# Mutating a nanobody against a bacterial antibiotic biosynthesis monooxygenase

An arginine, with its long reach and positive charge, marks one end of the binding site on this target, a bacterial antibiotic biosynthesis monooxygenase (possibly one domain of the full protein). From there the site runs along a strand to the end of a helix. The binder is a nanobody of 119 residues. Every structure and outcome here is a prediction, and none rests on a binding measurement.

Target sequence: MTEPRLVIWVEFTLQPGTREQFLDSVKRNAASSVQGEPGCRRFDVMVPQDGEDTVNLYEIYDDEAAFQAHLQTPHFAKFKSTVTEMILDQKIARLNVWENV

Starting nanobody sequence: QVQLVESGGGLVQAGGSLRLSCGASGTSSLIDIMGWYRQASGKQRELVASITDDGIINYADSVKGRFTISRDNAKNTVYLQMNSLKPEDTAVYYCKAELSLGSTEYMYWGQGTQVTVSS

Predicted structure:
């Protein structure tokens, strides 16, 4: 049985009126992560169908070390510095893949 | 949902003092890390001071010896005593709270309180 991948689920609650600017920044971070990090398998940027001022991320890494490497990248640092003022609340959950169908 | 309410900002002359407070509501859990950040006009938000639930404190170099952070764990409230204030301390001061519940991490920001230090 292969080792389960690490899922990072992120929920952002944003300052009103900042979601489009936030999405522009996070999609660049997402693209750089998938293209430039060998341990980043997936990085989806999502919005709730009926939500306002929220963004969700679905990220898959090989393991915790791969996620820690992501946090040390220049593109993550640039993303974080750009968006910090837009964030009201953030939730980060760690999950293991239970079933990969 | 945790909510942070800052108070104690205002206008003060250089050399004066202010005390900031930030209370957290909406949780019965002890908040792991509380802290103060500030943002001057046209600048990035920067850490001023942080304190863990077990009393580990970190200060920015620019405020060491002048500012004192403390917390009341029973109230989930953090304080910043600001002495010997300088015009360069002028900023919006934001409270931040970090809470971990199992494998989930939460981060909350307050709305900010203006501190203005006049010459």
């Amino acid at each position: 049985m292969t080792e389960p991948r690490l899922v990072i689920w992120v929920e952002f609650t944003l300052q009103p009126g900042t979601r489009e600017q936030f999405l522009d920044s996070v999609k660049r971070n997402a693209a750089s992560s998938v293209q430039g990090e060998p341990g980043c398998r997936r990085f989806d940027v999502m919005v709730p169908q009926d939500g306002e001022d929220t963004v969700n991320l679905y990220e898959i890494y090989d393991d915790e070390a791969a996620f820690q490497a992501h946090l040390q990248t220049p593109h993550f640092a640039k993303f974080k510095s750009t968006v910090t003022e837009m964030i009201l609340d953030q939730k980060i959950a760690r999950l293991n893949v239970w079933e990969n169908v | 949902q945790v909510q942070l309410v800052e108070s104690g900002g205002g206008l003060v002359q250089a050399g004066g003092s202010l005390r900031l407070s930030c209370g957290a509501s909406g949780t019965s859990s002890l908040i792991d890390i509380m802290g103060w950040y500030r943002q001057a006009s046209g600048k990035q938000r920067e850490l001023v001071a942080s304190i863990t639930d077990d009393g580990i404190i970190n200060y920015a170099d620019s405020v060491k010896g002048r500012f004192t952070i403390s917390r009341d764990n029973a109230k989930n409230t953090v304080y910043l005593q600001m002495n010997s204030l300088k015009p360069e301390d002028t900023a919006v001061y934001y409270c931040k709270a970090e809470l971990s519940l199992g494998s989930t991490e939460y981060m909350y920001w307050g709305q900010g309180t203006q501190v203005t230090v006049s010459s």

Residues are numbered sequentially along each chain, without an antibody numbering scheme.

In the starting model, the nanobody's third hypervariable loop, CDR3, lies along the target strand from Leu88 to Arg94. Backbone hydrogen bonds pair binder Ser103 with target Arg94, Glu105 with Ile92, Met107 with Gln90, and framework Trp109 with Leu88, as in a β-sheet.

Side chains add to this pairing. Binder Ser103 makes a further hydrogen bond to the backbone of target Arg94, and Glu105 forms a salt bridge with that arginine. Binder Thr104 rests against target Lys91 and Ala93, Tyr106 against Lys91, Met107 against Gln90, Tyr108 against Asp89, and Trp109 against Ile87. In the framework, binder Gln1 hydrogen-bonds to target Asp89, while Gln39 hydrogen-bonds to and leans on target Glu85.

Each variant is made from the best design so far, called the template, and is compared with it. All mutations are in the binder.

## L101R

Problem: Is L101R predicted to make the nanobody less effective at binding the target?

Solution: No, it is predicted to be more effective. Position 101 lies in CDR3, just before the stretch that pairs with the target. Neither leucine nor arginine makes lasting contact there, so the contacts do not explain the gain. One possibility is that a charged side chain suits a water-facing position better than a hydrophobic one. L101R joins the template.

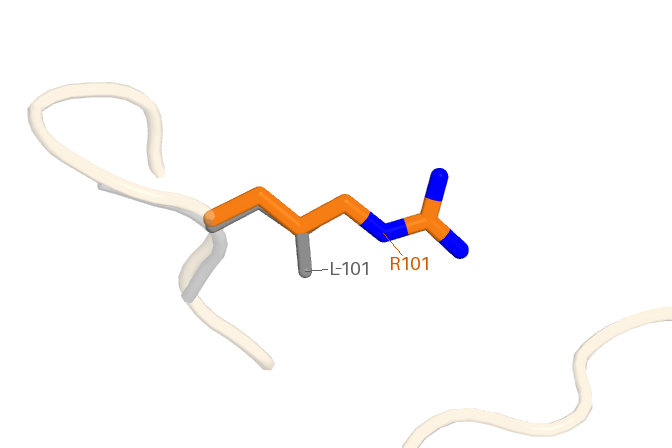
L101R, with no target residue near enough to draw; in the close-ups, old side chains are gray, new ones orange and target residues blue. The close-ups each come from a single predicted structure, whose polar contacts are dashed; the discussion ignores those that don't recur across predictions.

## S100T

Problem: Is the nanobody expected to be a worse binder than the template after S100T?

Solution: No, it is expected to bind better. Threonine keeps the hydroxyl of this CDR3 serine and adds a methyl group, but neither residue holds a contact with the target. Because β-branched residues favor an extended backbone, threonine may help prepare the loop for strand pairing, though that is an inference. S100T is carried forward alongside L101R.

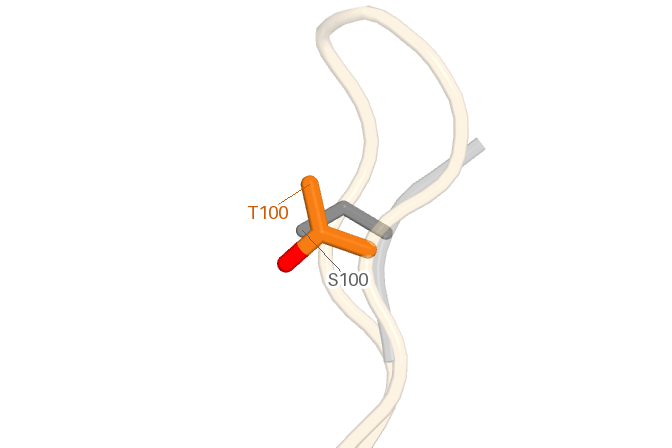
S100T, with no target residue close enough to be shown.

## N58E

Problem: Would N58E leave the nanobody binding any differently from the template in the model?

Solution: No, modelled binding is essentially the same. The mutation replaces a neutral amide in CDR2 with a longer, negatively charged side chain. Neither engages the target, so the new charge has no evident partner to attract or repel. The template keeps Asn58.

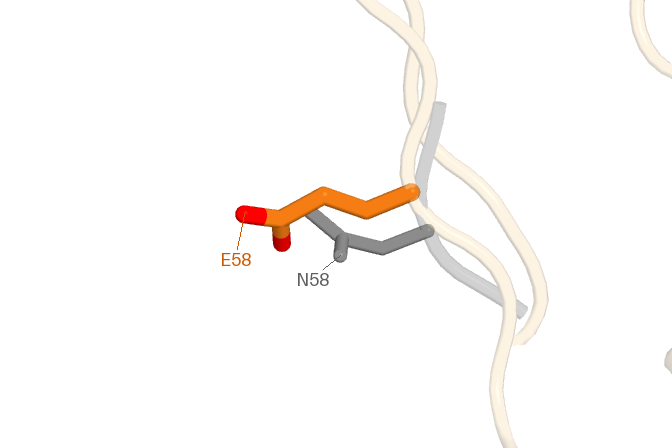
N58E, with no target residue within drawing range.

## L30K+D53S+I56S

Problem: Before L30K+D53S+I56S goes on an order sheet, is it predicted to hurt binding?

Solution: No, it is predicted to help. A leucine in CDR1 becomes lysine, while an aspartate and an isoleucine in CDR2 become serines. None of these positions holds on to the target before or after. Elsewhere, binder Ser103 loses its backbone-to-backbone hydrogen bond with target Arg94, although its other hydrogen bond to that residue's backbone remains.

The contacts therefore do not account for the improvement. The variant sheds two hydrophobic side chains and becomes more positive, either of which might matter, but no single mutation can be credited. All three enter the template.

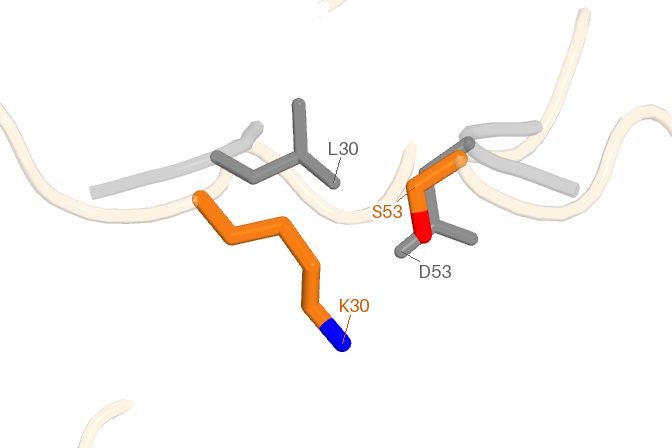
L30K and D53S, with no target residue near enough to appear.

## I33E

Problem: Would I33E make the nanobody a better binder, according to the prediction?

Solution: Probably not; it looks unchanged. This CDR1 position makes no persistent contact with the target as either isoleucine or glutamate. Trading a hydrophobic side chain for a charged one is evidently no general recipe for improvement. Ile33 stays.

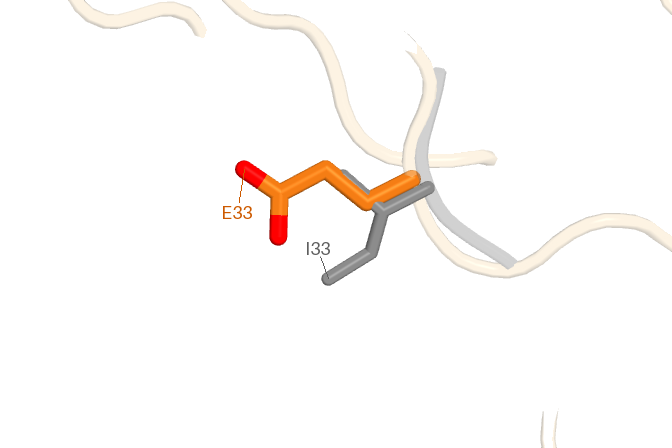
I33E, with no target residue close enough to draw.

## S103A+Y106F+Y108N

Problem: Does S103A+Y106F+Y108N render the nanobody less effective in the model?

Solution: Yes, modelled binding is weaker. All three CDR3 positions face the target. Ala103 gives up the serine's hydrogen bond to the backbone of target Arg94 and makes a backbone-to-backbone bond instead. Phe106 lies against target Lys91 as the tyrosine did. Asn108 stays against target Asp89 and adds a hydrogen bond to it, and binder Gln39 settles against target Glu85 again.

New contacts thus do not guarantee a better design. The cost could come from the missing hydroxyl at 103 or 106, or from the missing ring at 108, and this variant cannot separate them. The template is unchanged.

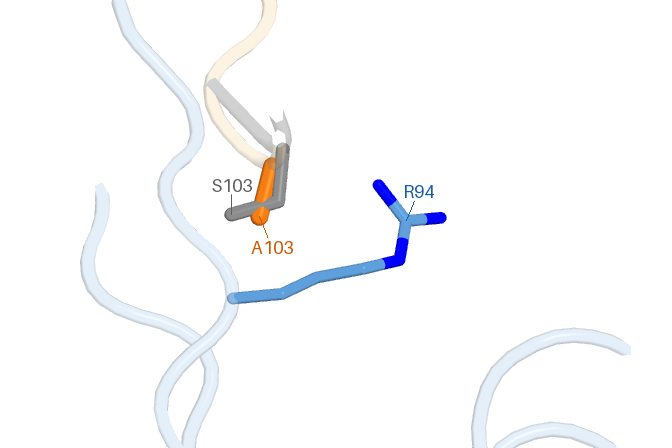
S103A beside target Arg94.

## E98D

Problem: After E98D, is the nanobody predicted to bind worse than the template?

Solution: No, it is predicted to bind about the same. The mutation shortens an acidic side chain near the start of CDR3 by one methylene group. The charge is preserved and neither form keeps contact with the target, which is consistent with so little effect. Glu98 is retained.

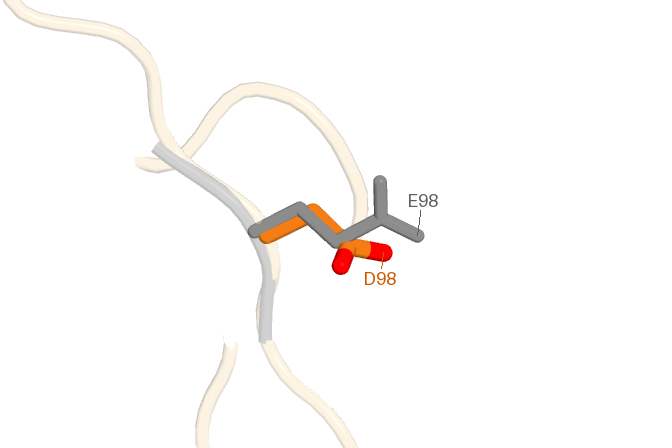
E98D, with no target residue near enough to be included.

## Y106Q

Problem: Would Y106Q be expected to change how the nanobody binds, compared with the template?

Solution: Yes, it is expected to bind far more weakly. In the template, the ring of binder Tyr106 lies against target Lys91. With glutamine there, the prediction no longer places the nanobody on the target with any confidence.

An aromatic ring offers a broad face to lysine's hydrocarbon stem and can also attract its charged tip. A flexible amide does neither well. Phe106 kept this contact in an earlier, though weaker, variant, so the likely inference is that the ring helps hold the complex together. Tyr106 stays.

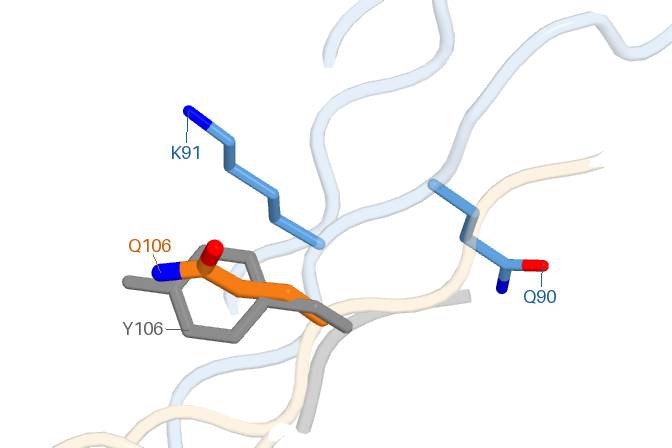
Y106Q with target Gln90 and Lys91.

## S103Y

Problem: If S103Y were up for ordering, would the prediction warn of harm to binding?

Solution: Yes, predicted binding suffers. Binder Ser103 hydrogen-bonds to the backbone of target Arg94, presumably through its hydroxyl. Tyr103 makes a backbone-to-backbone bond in its place, as alanine did. Tyrosine has a hydroxyl too, but it sits at the far end of a ring, probably too distant to do the serine's job. The template keeps Ser103.

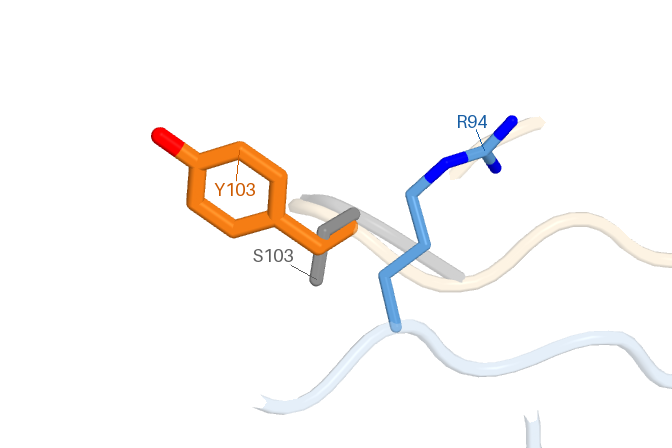
S103Y next to target Arg94.

## S29F

Problem: Is S29F predicted to make the nanobody better?

Solution: Probably not; predicted binding looks unchanged. A large aromatic side chain replaces a small polar one in CDR1, and neither finds a lasting partner on the target. Added hydrophobic surface offers little when it has nothing to rest against. The mutation is not kept.

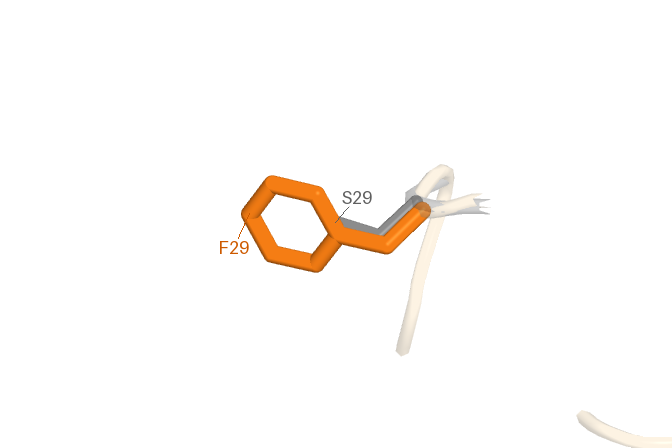
S29F, with no target residue close enough to appear.

## S28I

Problem: Does S28I lower the nanobody's computed ability to bind the target?

Solution: No, it comes out about equally effective. Like its neighbor in CDR1, position 28 stays clear of the interface whether it carries a hydroxyl or a branched hydrocarbon. Ser28 remains in the template.

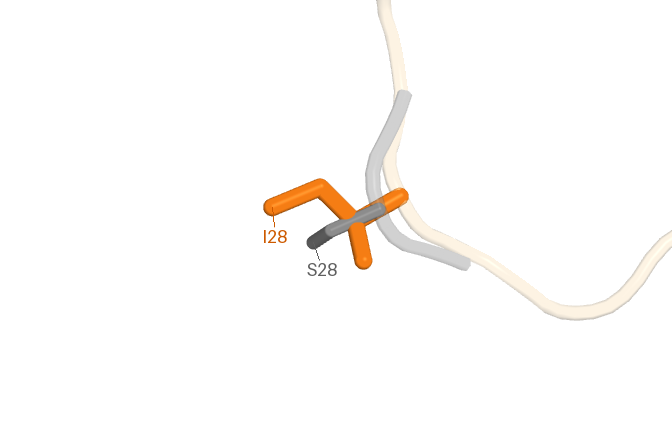
S28I, with no target residue near enough to show.

## S28I+S29F+G55D

Problem: Is the nanobody a worse binder than the template in the model after S28I+S29F+G55D?

Solution: No, modelled binding is about the same. The two CDR1 mutations, each neutral alone, are joined by an aspartate replacing a flexible glycine in CDR2. None of the three positions engages the target in either form, and combining them reveals no hidden benefit. The template stands.

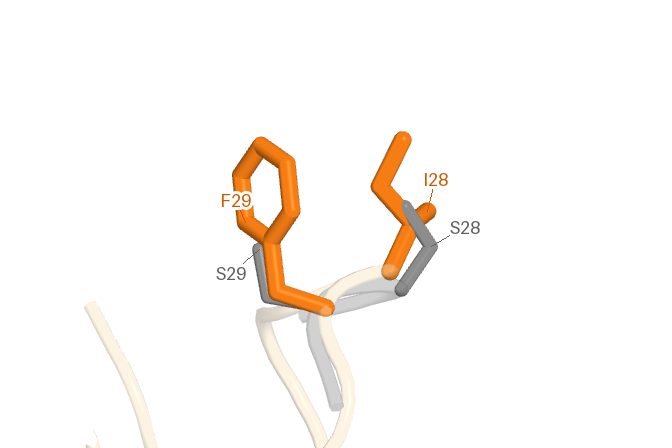
S28I and S29F, with no target residue within drawing range.

## S29F+I33E+I57T

Problem: Would S29F+I33E+I57T shift predicted binding away from that of the template?

Solution: No, the prediction hardly differs. Here two previously tested CDR1 mutations accompany a CDR2 change from isoleucine to the smaller, more polar threonine. Old and new side chains alike lack stable contact with the target, which probably explains the tolerance. None is carried forward.

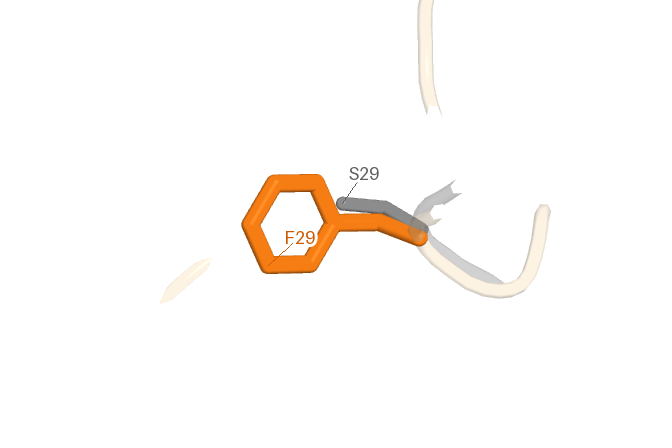
S29F, with no target residue close enough to be drawn.

## S103L+E105T+Y106H

Problem: Before anyone orders S103L+E105T+Y106H, is it expected to hurt binding?

Solution: Yes, expected binding suffers badly, and no reliable arrangement of the complex emerges. In the template, binder Ser103 and Glu105 hold target Arg94 by its backbone and its charge, Glu105 also pairs with target Ile92, and Tyr106 covers target Lys91.

Leucine has no hydroxyl, threonine cannot form a salt bridge, and histidine offers a smaller, more polar ring. Any of these losses could contribute, and their shares are unknown. The template is left as it is.

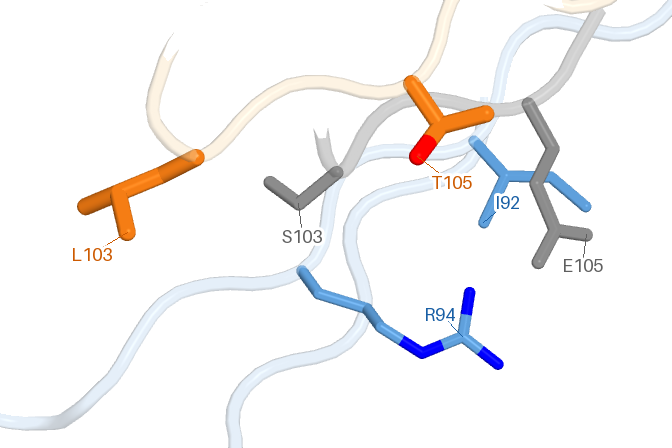
E105T and S103L with target Ile92 and Arg94.

## S103W

Problem: Would S103W make for a better binder in the model?

Solution: Probably not; it looks far worse. Where binder Ser103 hydrogen-bonds to the backbone of target Arg94, tryptophan only grazes target Ile92, Ala93 and Arg94. Every replacement tried here removes the short hydroxyl side chain, and the especially bulky tryptophan may also keep the loop from settling against the strand. Ser103 stays.

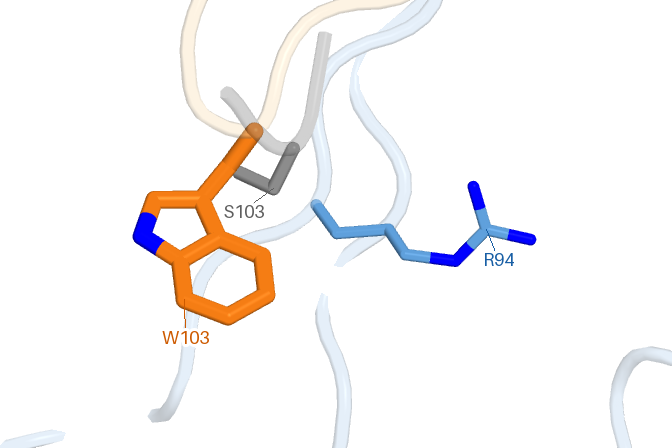
S103W near target Arg94.

## M107Q

Problem: Is M107Q predicted to leave the nanobody less effective against the target?

Solution: Yes, it is predicted to be less effective. Binder Met107 both pairs with the backbone of target Gln90 and nestles against that residue. Gln107 preserves the backbone hydrogen bond but loses the close packing. The two side chains are similar in length, so methionine's nonpolar character is probably what suits this spot. The template keeps Met107.

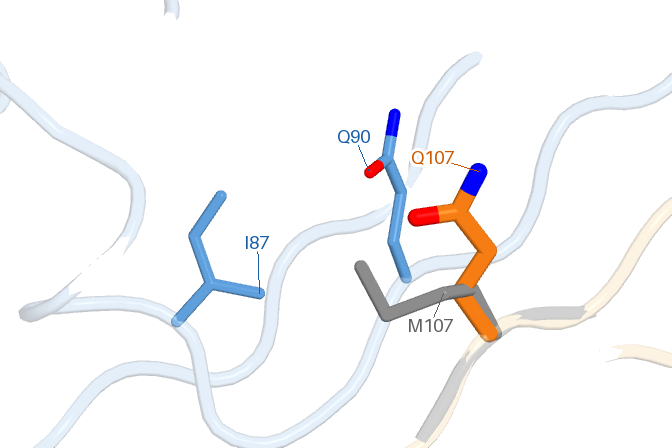
M107Q with target Ile87 and Gln90.

## S103G+E105D+Y106S

Problem: Is the nanobody computed to bind worse than the template after S103G+E105D+Y106S?

Solution: Yes, computed binding is far worse, and the model cannot settle on a trustworthy complex. All three side chains shrink. Glycine removes the hydroxyl near the backbone of target Arg94, aspartate keeps the charge for that arginine's salt bridge but has less reach, and serine removes the ring from target Lys91.

Given the result of Y106Q, losing the ring could be enough, so this variant does not show whether aspartate alone would be tolerated at 105. None of the mutations is kept.

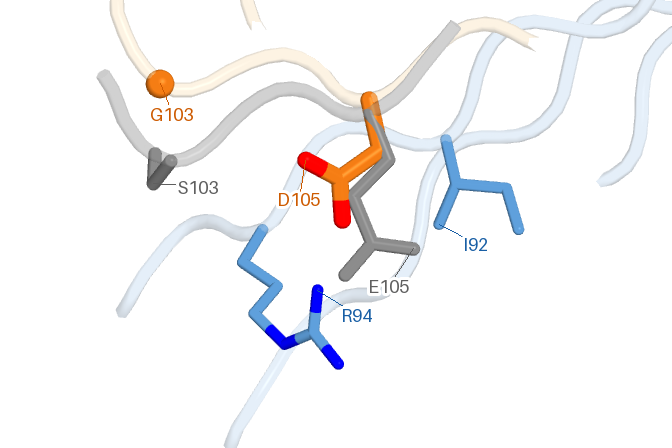
E105D and S103G with target Ile92 and Arg94, the variant being overlaid on the template's pose.

## The final design

The best design is the template carrying L30K+D53S+I56S+S100T+L101R.

Final nanobody sequence: QVQLVESGGGLVQAGGSLRLSCGASGTSSKIDIMGWYRQASGKQRELVASITSDGSINYADSVKGRFTISRDNAKNTVYLQMNSLKPEDTAVYYCKAELTRGSTEYMYWGQGTQVTVSS

It is predicted to bind far better than the starting nanobody, with moderate confidence in the modelled interface. None of its five mutated residues makes lasting contact with the target, so their benefit appears to be indirect.

Most starting contacts persist. Binder Ser103 lacks its backbone-to-backbone bond, and Gln39 meets target Glu85 only through a hydrogen bond. Binder Arg45 now rests against target Thr84 and Glu85, and Trp109 also reaches Thr84.

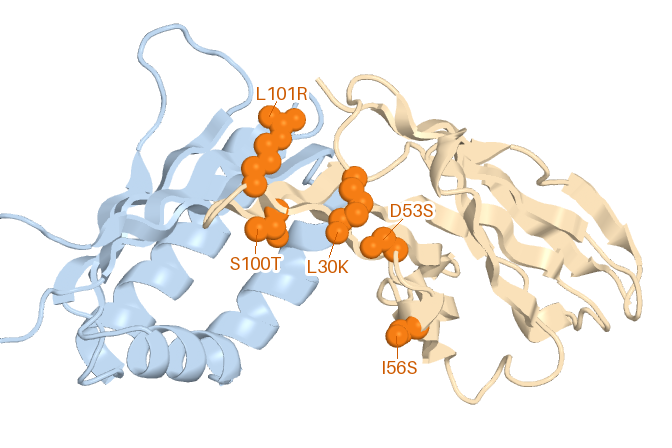
The whole final complex, with the target in pale blue, the binder in pale orange and the side chains that differ from the start as orange spheres.

## What this target wants from a binder

The predictions favor an extended CDR3 that pairs with the target strand, with binder positions 105, 107 and 109 bonding to the backbones of Ile92, Gln90 and Leu88. The best-supported side chain preferences are a small hydroxyl at 103 for the backbone of target Arg94, a tyrosine-like ring at 106 for target Lys91, and a nonpolar methionine at 107 for target Gln90.

Binder Glu105, with its salt bridge to target Arg94, and Tyr108, against target Asp89, also look worth keeping, although neither is tested alone. Binder Thr104, Trp109, Gln1, Gln39 and Arg45 contribute contacts but are never varied.

The predictions disfavor bulky aromatics at 103, glutamine at 106 or 107, and every tested combination of mutations within the paired strand. Adding hydrophobic side chains to CDR1 gains nothing. What they favor is keeping the contacting residues intact, with Thr100 and Arg101 leading into the strand and Lys30, Ser53 and Ser56 taken together in the other loops.